# A minibinder for bacterial ribosomal protein uL18

The target is the bacterial large ribosomal subunit protein uL18.

Target sequence: MALTKEERRLRIKRRIRKIVSGTAERPRLSVFRSNAQISVQLIDDEAGKTLLSVSSLSKEIAEKKGTKTEQAALVGAAVAEKAKAAGIEVVVFDRNGYLYHGRVKALADAARNGGLNF

Starting binder sequence: SLEELFMSERELDQMFIDNMREAHAILARRYPVGSPRFEAKFNAARNYLQDQIALIRREKAEARARAQ

Computed backbone of the complex, before any changes:
């Protein structure tokens, strides 16, 4: 059945609100970086909860040798794998104030290569 | 009629303005205006809205063609 223009206007408005807020269907991929470590959380802002998290401090990643940039890529790959297993493919990337280069870029590139869409 | 099913160009413009103003207001409560987080979400909202407007225009043109 074709939507009325009022119904279509409302659907567009609801989608815009979802885009500007993280949800369970399109959660916010938020990056945190310290001098030595990098981590990422997948956050449902509507429910106020973290769906997934990955840290370079985890045993699986910390045991692998590599540069900080290589560890960031491992974090990105790991979060993409966990998100896929949870049925999450589309996210909103949140740089959390960090510049989009170096470790943050490496994490994002690996997450995209692992199947996350942002 | 077609005008009951499809927004006019004036209505599309107003919808764009209204939604982008609301997106700005929502984001500004959470992030500094112009920050990377603000910009990423604001641009995603703009891109989605532009895509929807293009789709509406295409559907309207197709409906006009069928009515001829």
């Amino acid at each position: 059945m074709a939507l009325t223009k009022e119904e279509r206007r409302l659907r567009i408005k609801r989608r815009i609100r979802k885009i500007v807020s993280g949800t369970a269907e399109r959660p916010r991929l938020s990056v945190f970086r310290s001098n030595a470590q990098i981590s990422v959380q997948l956050i449902d802002d509507e429910a106020g909860k973290t769906l997934l998290s990955v840290s370079s401090l985890s045993k699986e990643i910390a045991e692998k040798k590599g540069t900080k940039t290589e560890q960031a890529a491992l974090v990105g790959a790991a979060v993409a794998e966990k998100a896929k297993a949870a049925g999450i493919e589309v996210v909103v990337f949140d740089r959390n104030g960090y510049l989009y280069h170096g470790r943050v870029k490496a994490l994002a590139d690996a997450a995209r290569n692992g199947g996350l869409n942002f | 009629s077609l005008e009951e099913l499809f927004m006019s160009e004036r209505e599309l413009d107003q919808m764009f303005i209204d939604n982008m103003r609301e997106a700005h207001a929502i984001l500004a409560r959470r992030y500094p205006v112009g920050s990377p987080r603000f910009e990423a979400k604001f641009n995603a909202a703009r891109n989605y809205l532009q895509d929807q407007i293009a789709l509406i225009r295409r559907e309207k043109a197709e409906a006009r063609a069928r009515a001829q």

All structures and binding effects described here are computed, not measured.

## L5Y + R37A + K41Y

In the starting binder, the first baseline, loop residue Leu5 grazes target Leu3 and Lys5. On binder helix 2, Arg37 has no steady partner and Lys41 rests on target Val20. Our model estimates that L5Y + R37A + K41Y greatly boosts binding, and this mutant becomes the baseline.

Tyr41 lies against target Val20, Gly22, Arg28, Asp45 and Val92 and hydrogen-bonds to Asp45. Tyr5 covers target Ala2 through Thr4, and Ala37 meets target Arg28. A hydroxyl-tipped ring plausibly suits the mixed polar and nonpolar patch around position 41, though no substitution is tested alone.

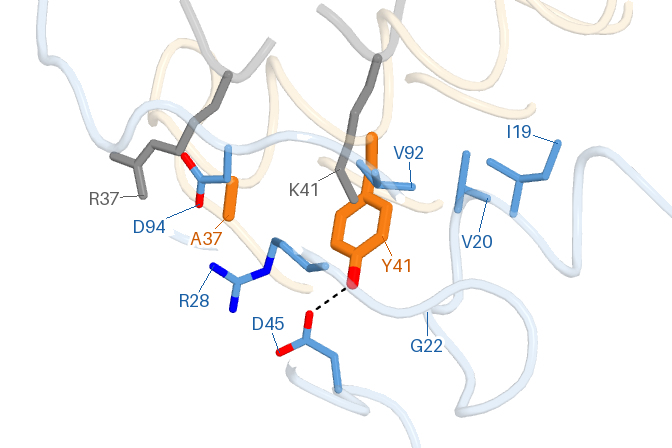
K41Y and R37A near target Val20, Arg28, Asp45 and Val92, with old side chains gray, new ones orange and target residues blue. Only one of the repeated predictions is pictured each time, with dashes for its possible hydrogen bonds; the text follows the consensus of the predictions, so the two can differ.

## M15F + Y41T

Met15 on binder helix 1 touches target Arg9 and Ile12, while Tyr41 occupies the patch around target Asp45. The binder bearing M15F + Y41T is predicted to fall far short of the baseline.

Phe15 keeps the same partners, but Thr41 reaches only target Ile19 and Val20. Losing the ring and its hydrogen bond is the likelier cause.

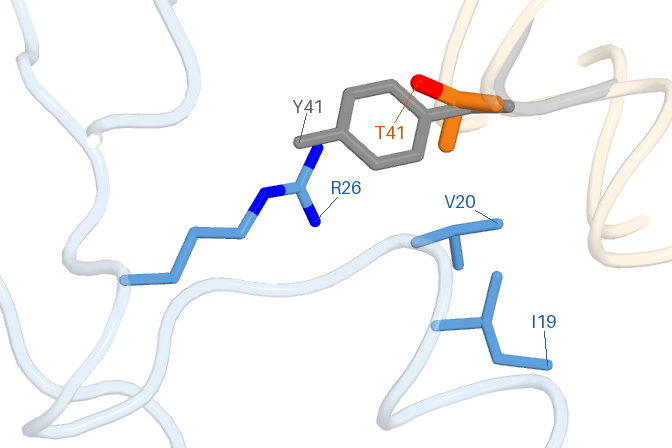
Y41T near target Ile19, Val20 and Arg26, with the old binder overlaid on the new pose.

## E11L + A40L + E59K

Binder Glu11 and Glu59 form salt bridges with target Lys5 and Arg8, respectively, and Ala40 sits against target Asp94. Owing to E11L + A40L + E59K, the modelled complex weakens sharply.

No reliable pose emerges. Removing two acids that face a basic helix probably costs attraction, and leucine may crowd position 40.

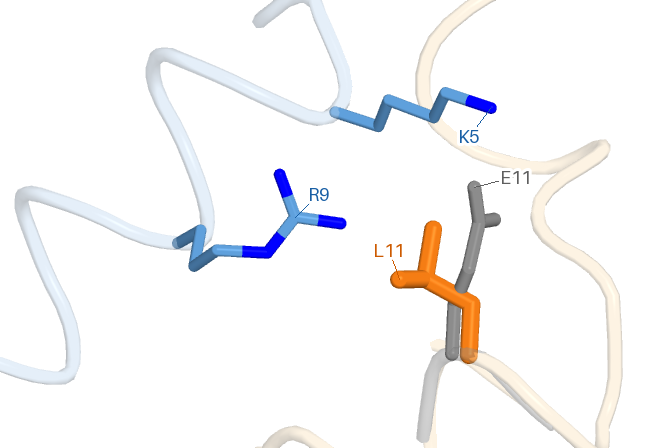
E11L overlaid on the baseline pose, near target Lys5 and Arg9.

## M7F + R30K

Binder loop residue Met7 touches target Lys5 and Arg9, and Arg30 on helix 1 hydrogen-bonds to the backbone of target Ser21. Bearing M7F + R30K, the binder is predicted to bind more strongly, and it becomes the baseline.

Phe7 adds target Arg8 to its neighbours, Lys30 preserves the hydrogen bond, and binder Glu4 now meets target Thr4. The ring may cover the hydrocarbon stems of the basic side chains better, but either substitution could be responsible.

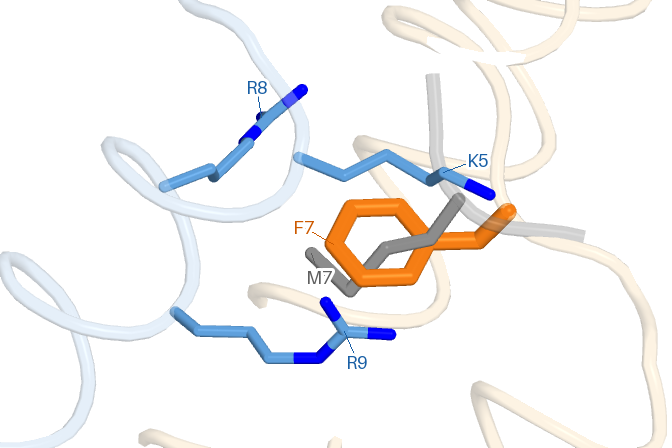
M7F beside target Lys5, Arg8 and Arg9.

## P36V + E59L

On binder helix 2, Pro36 rests on target Asn96 and Glu59 pairs with target Arg8. By prediction, P36V + E59L strongly disfavors complex formation.

Val36 only brushes target Asp94, Leu59 scarcely reaches target Arg8, and binder Ala37 leaves target Arg28. Both ends of the helix seem to lose their hold.

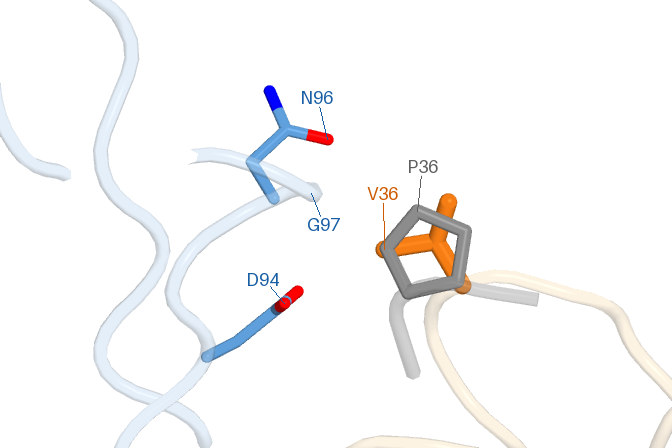
P36V near target Asp94, Asn96 and Gly97.

## E22D + L27Y + L49Y

Binder Glu22 pairs with target Arg17, while Leu27 and Leu49 touch target Val20 and Ile16, respectively. Predicted affinity after E22D + L27Y + L49Y is greatly reduced.

The mutant cannot be placed with confidence. Aspartate shortens the acid's reach, and the tyrosines may be too bulky or polar for these hydrophobic sites.

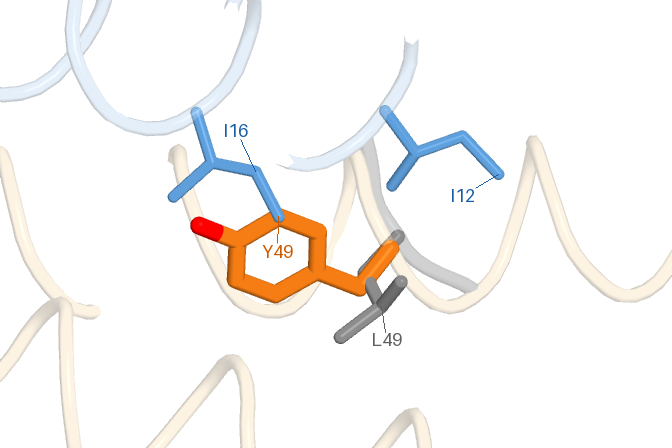
L49Y overlaid on the baseline pose, near target Ile12 and Ile16.

## L49M + I56D

Along binder helix 2, Leu49 contacts target Ile16 and Ile56 contacts target Arg8. Our model estimates that L49M + I56D diminishes binding.

Met49 adds target Ile12 and Asp56 forms a salt bridge with Arg8, but binder Met15 and Glu59 lose those same interactions. The new contacts appear merely to displace existing ones.

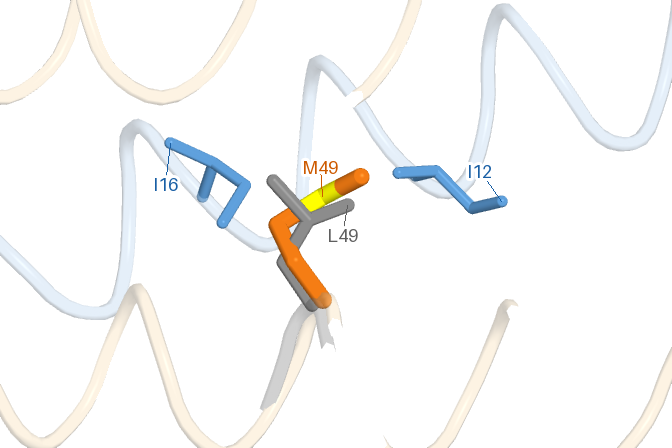
L49M beside target Ile12 and Ile16.

## Y5M + F7M + Y41K

Binder Tyr5 and Phe7 cover the target's N-terminal stretch, and Tyr41 hydrogen-bonds to target Asp45. The binder bearing Y5M + F7M + Y41K is expected to underperform the baseline by a wide margin.

Met5 makes only glancing contact, Met7 misses target Arg8, and Lys41 just skims target Ile19 and Val20. Stripping aromatic surface from two separate regions probably explains the decline.

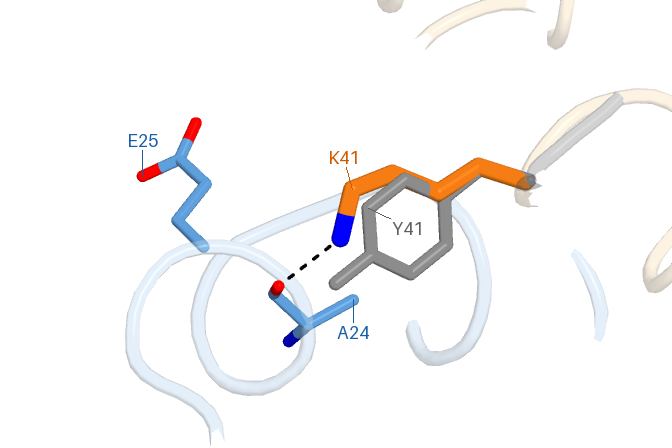
Y41K with target Ala24 and Glu25, the old binder overlaid on the new pose.

## F6L + A28R + A37R

Binder Phe6 hydrogen-bonds through its backbone to target Lys5, Ala28 has no steady partner, and Ala37 touches target Arg28. With F6L + A28R + A37R, the modelled complex stays about as stable as before, and the baseline is retained.

Leu6 keeps the backbone bond, and binder Arg28 remains unengaged. Arg37 forms a salt bridge with target Asp45 but approaches target Arg28, so attraction and repulsion may cancel.

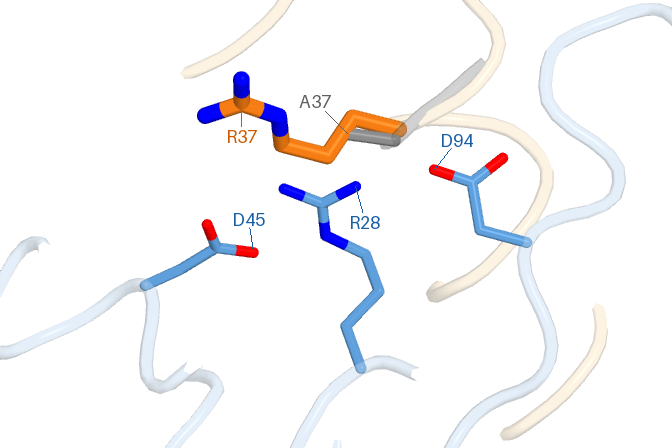
A37R near target Arg28, Asp45 and Asp94.

## L27K + K30S + I56Y

Binder Leu27, Lys30 and Ile56 engage target Val20, the Ser21 backbone and Arg8, respectively. Bearing L27K + K30S + I56Y, the binder is predicted to bind far less strongly.

There is no dependable pose to inspect. A charge facing valine, a serine too short to reach the backbone, or a bulky ring could each contribute.

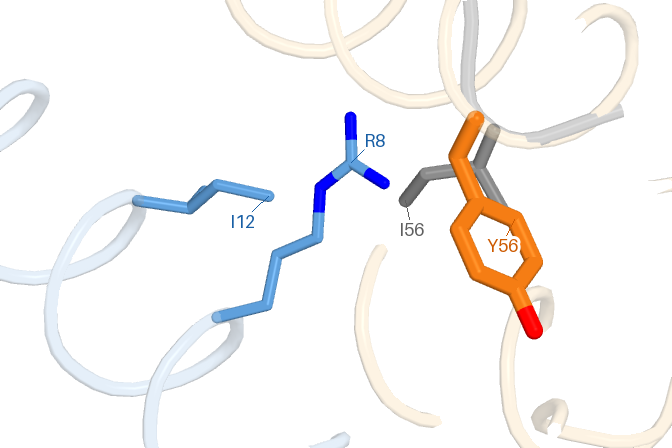
I56Y overlaid on the baseline pose, near target Arg8 and Ile12.

## N19F + P36R

Asn19 on binder helix 1 touches target Ile16, and Pro36 touches target Asn96. In the calculation, N19F + P36R strongly disfavors complex formation.

Phe19 spreads across target Arg9, Ile12, Lys13 and Ile16, and Arg36 hydrogen-bonds to Asn96. However, binder Phe7 loses target Arg9 and Met15 loses target Ile12. The ring may displace its neighbours, or proline's rigidity may matter near the start of helix 2.

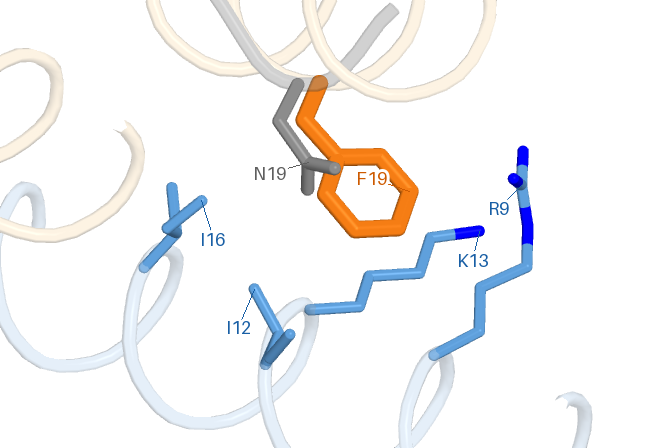
N19F among target Arg9, Ile12, Lys13 and Ile16.

## A40D + Y41K

Binder Ala40 lies against target Asp94, and Tyr41 spans the patch around target Asp45. Computed affinity after A40D + Y41K is much reduced.

Asp40 finds no steady partner, Lys41 hardly reaches the target, and binder Pro36, Ala37 and Ala44 lose contacts. Repulsion from Asp94 may compound the loss of the ring.

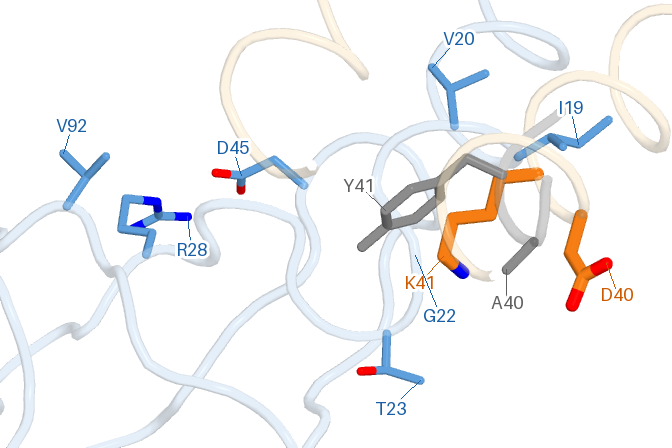
Y41K and A40D near target Ile19, Val20, Arg28, Asp45 and Val92.

## N19L + E22Y + K30Y

On binder helix 1, Asn19 touches target Ile16, Glu22 pairs with target Arg17, and Lys30 bonds to the backbone of target Ser21. Our model estimates that N19L + E22Y + K30Y diminishes binding.

Leu19 and Tyr22 both lie over target Lys13 and Ile16, but the salt bridge is gone and Tyr30 has no lasting contact. The added packing apparently fails to repay the lost polar interactions.

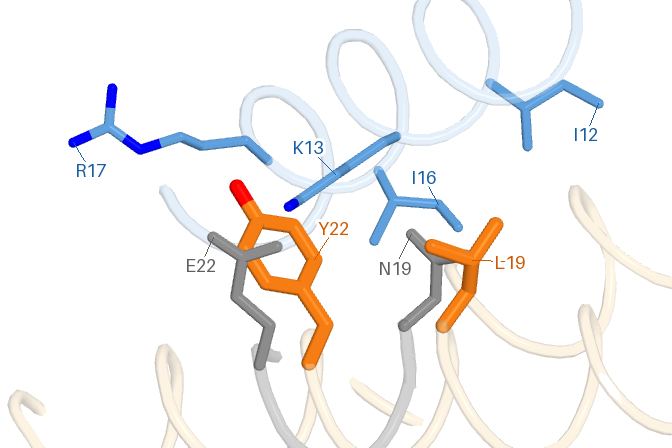
N19L and E22Y beside target Ile12, Lys13, Ile16 and Arg17.

## Y31H + A40D + Y48L

Binder loop residue Tyr31 hydrogen-bonds to target Asp45, Ala40 meets target Asp94, and Tyr48 spans target Ile12, Arg15, Ile16 and Ile19. The binder bearing Y31H + A40D + Y48L is predicted to trail the baseline badly.

His31 touches target Arg28 without making the hydrogen bond, and Leu48 misses Ile12. Asp40 pairs with target Arg95 but sits near Asp94. Reduced packing, the lost bond and repulsion could all outweigh the new salt bridge.

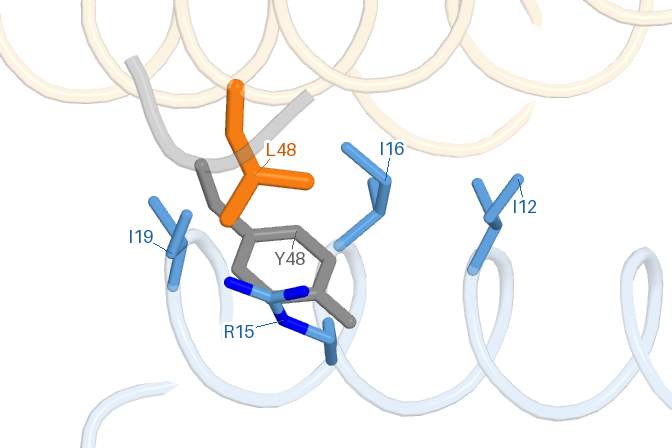
Y48L beside target Ile12, Arg15, Ile16 and Ile19.

## Y5G + F7Q + A37S

Binder Tyr5 and Phe7 lie along the target's N-terminal stretch, and Ala37 rests on target Arg28. Owing to Y5G + F7Q + A37S, the modelled complex weakens.

Gly5 and Ser37 make only faint contact. Gln7 hydrogen-bonds to the backbone of target Lys5 but misses target Arg8, and binder Glu4 loses its hold. A more flexible, less hydrophobic loop may be responsible.

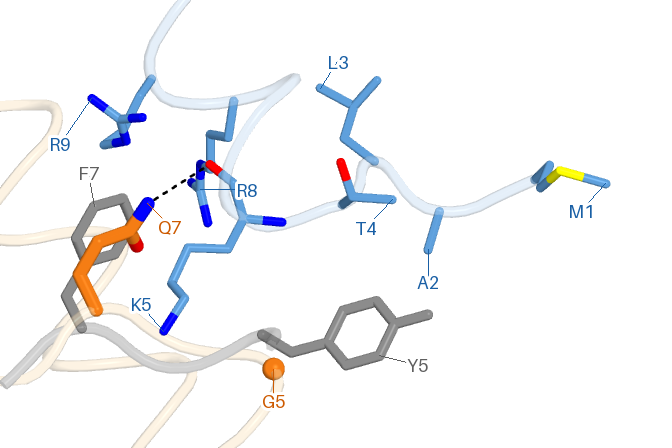
F7Q and Y5G near target Met1 through Lys5, Arg8 and Arg9.

## Y5L + A37R + L49A

Binder Tyr5 covers target Ala2 through Thr4, Ala37 touches target Arg28, and Leu49 touches target Ile16. Y5L + A37R + L49A is expected to disfavor complex formation severely.

Leu5 only grazes target Lys5, and neighbouring loop hydrogen bonds disappear. Arg37 approaches target Arg28 with no compensating salt bridge. Ala49 scarcely reaches Ile16, plausibly leaving a gap in the hydrophobic centre.

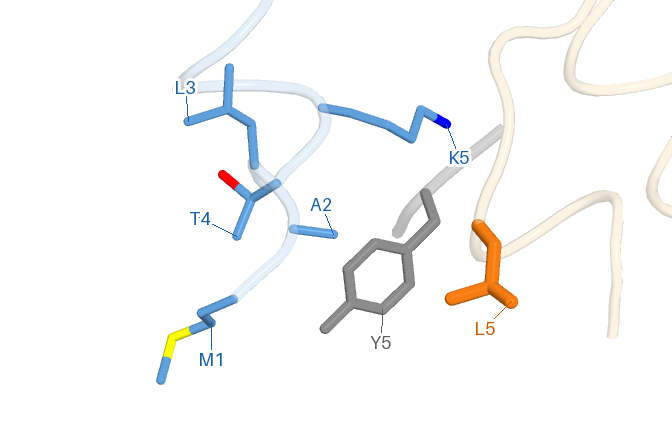
Y5L near target Met1 through Lys5.

## Y31N + Y41N + I56R

Binder Tyr31 and Tyr41 both hydrogen-bond to target Asp45, while Ile56 lies against target Arg8. Predicted affinity after Y31N + Y41N + I56R drops steeply.

Asn31 bonds instead to the backbone of target Phe93, and Asn41 to target Arg26. Arg56 brings a like charge beside Arg8. The small amides seem poor substitutes for the rings, and repulsion may add to the cost.

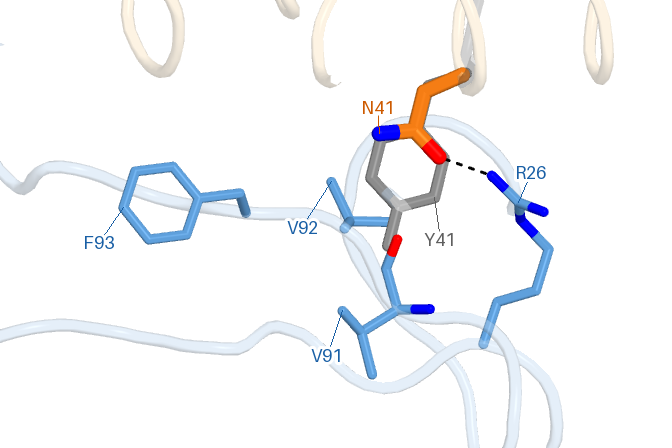
Y41N near target Arg26, Val92 and Phe93, with the old binder overlaid on the new pose.

## Y5L + N19L + A37R

Binder Tyr5 contacts target Ala2 through Thr4, Asn19 meets target Ile16, and Ala37 meets target Arg28. Bearing Y5L + N19L + A37R, the binder is predicted to bind more strongly, and all three substitutions are kept.

Leu19 lies against target Lys13 and Ile16. Binder Asp18, Arg37 and Glu39 form salt bridges with target Arg9, Asp45 and Arg95, respectively, although the loop around Leu5 loses contacts. This mutant differs from Y5L + A37R + L49A only in having leucine at both 19 and 49, which suggests that aliphatic packing around target Ile16 matters.

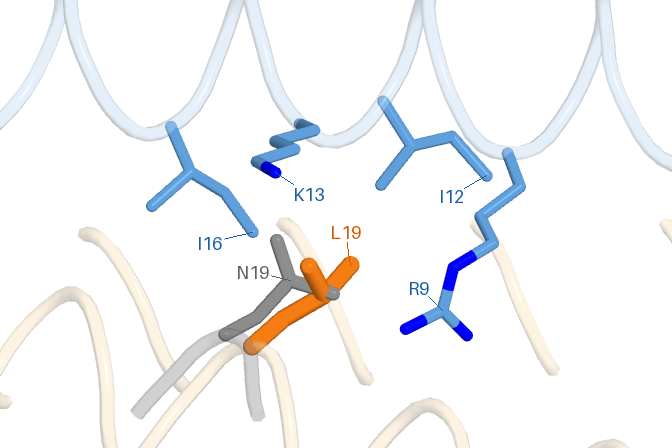
N19L among target Arg9, Ile12, Lys13 and Ile16.

## The resulting design

The last mutant is the best overall and is predicted to bind far better than the starting binder. Positions 5 and 37 have reverted, leaving M7F + N19L + R30K + K41Y.

Final binder sequence: SLEELFFSERELDQMFIDLMREAHAILARKYPVGSPRFEAYFNAARNYLQDQIALIRREKAEARARAQ

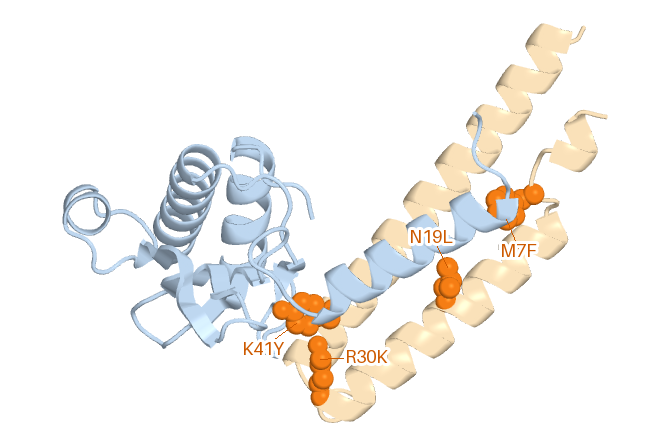
The final complex, with the target pale blue, the binder pale orange and side chains that differ from the start as orange spheres.

## What uL18 asks of a binder

The predictions favor a hydrophobic centre over target Ile12, Ile16, Ile19 and Val20, supplied by binder Leu19, Ile26, Leu27, Tyr48 and Leu49. Beside it they favor Tyr41, whose ring and hydroxyl engage the patch around target Asp45. Every mutant replacing it fares far worse, though always with other substitutions present. Rigid Pro36 and small Ala40 appear to support this part of the binder.

Around the centre, the favored binder offers acids to the target's lysines and arginines through Glu11, Asp18, Glu22, Glu39 and Glu59. Phe7 and Ile56 lie along target Arg8, and Lys30 reaches the target backbone. Binder positions 5 and 37 each accept more than one side chain.

Since substitutions come in groups, the cautions are inferences. The predictions argue against shrinking binder residues 41, 48 or 49, placing rings at 19, 27 or 49, adding charge at 27, 40 or 56, and removing the acids that pair with the target. They give little reward to new contacts that displace those already carrying the centre of the interface.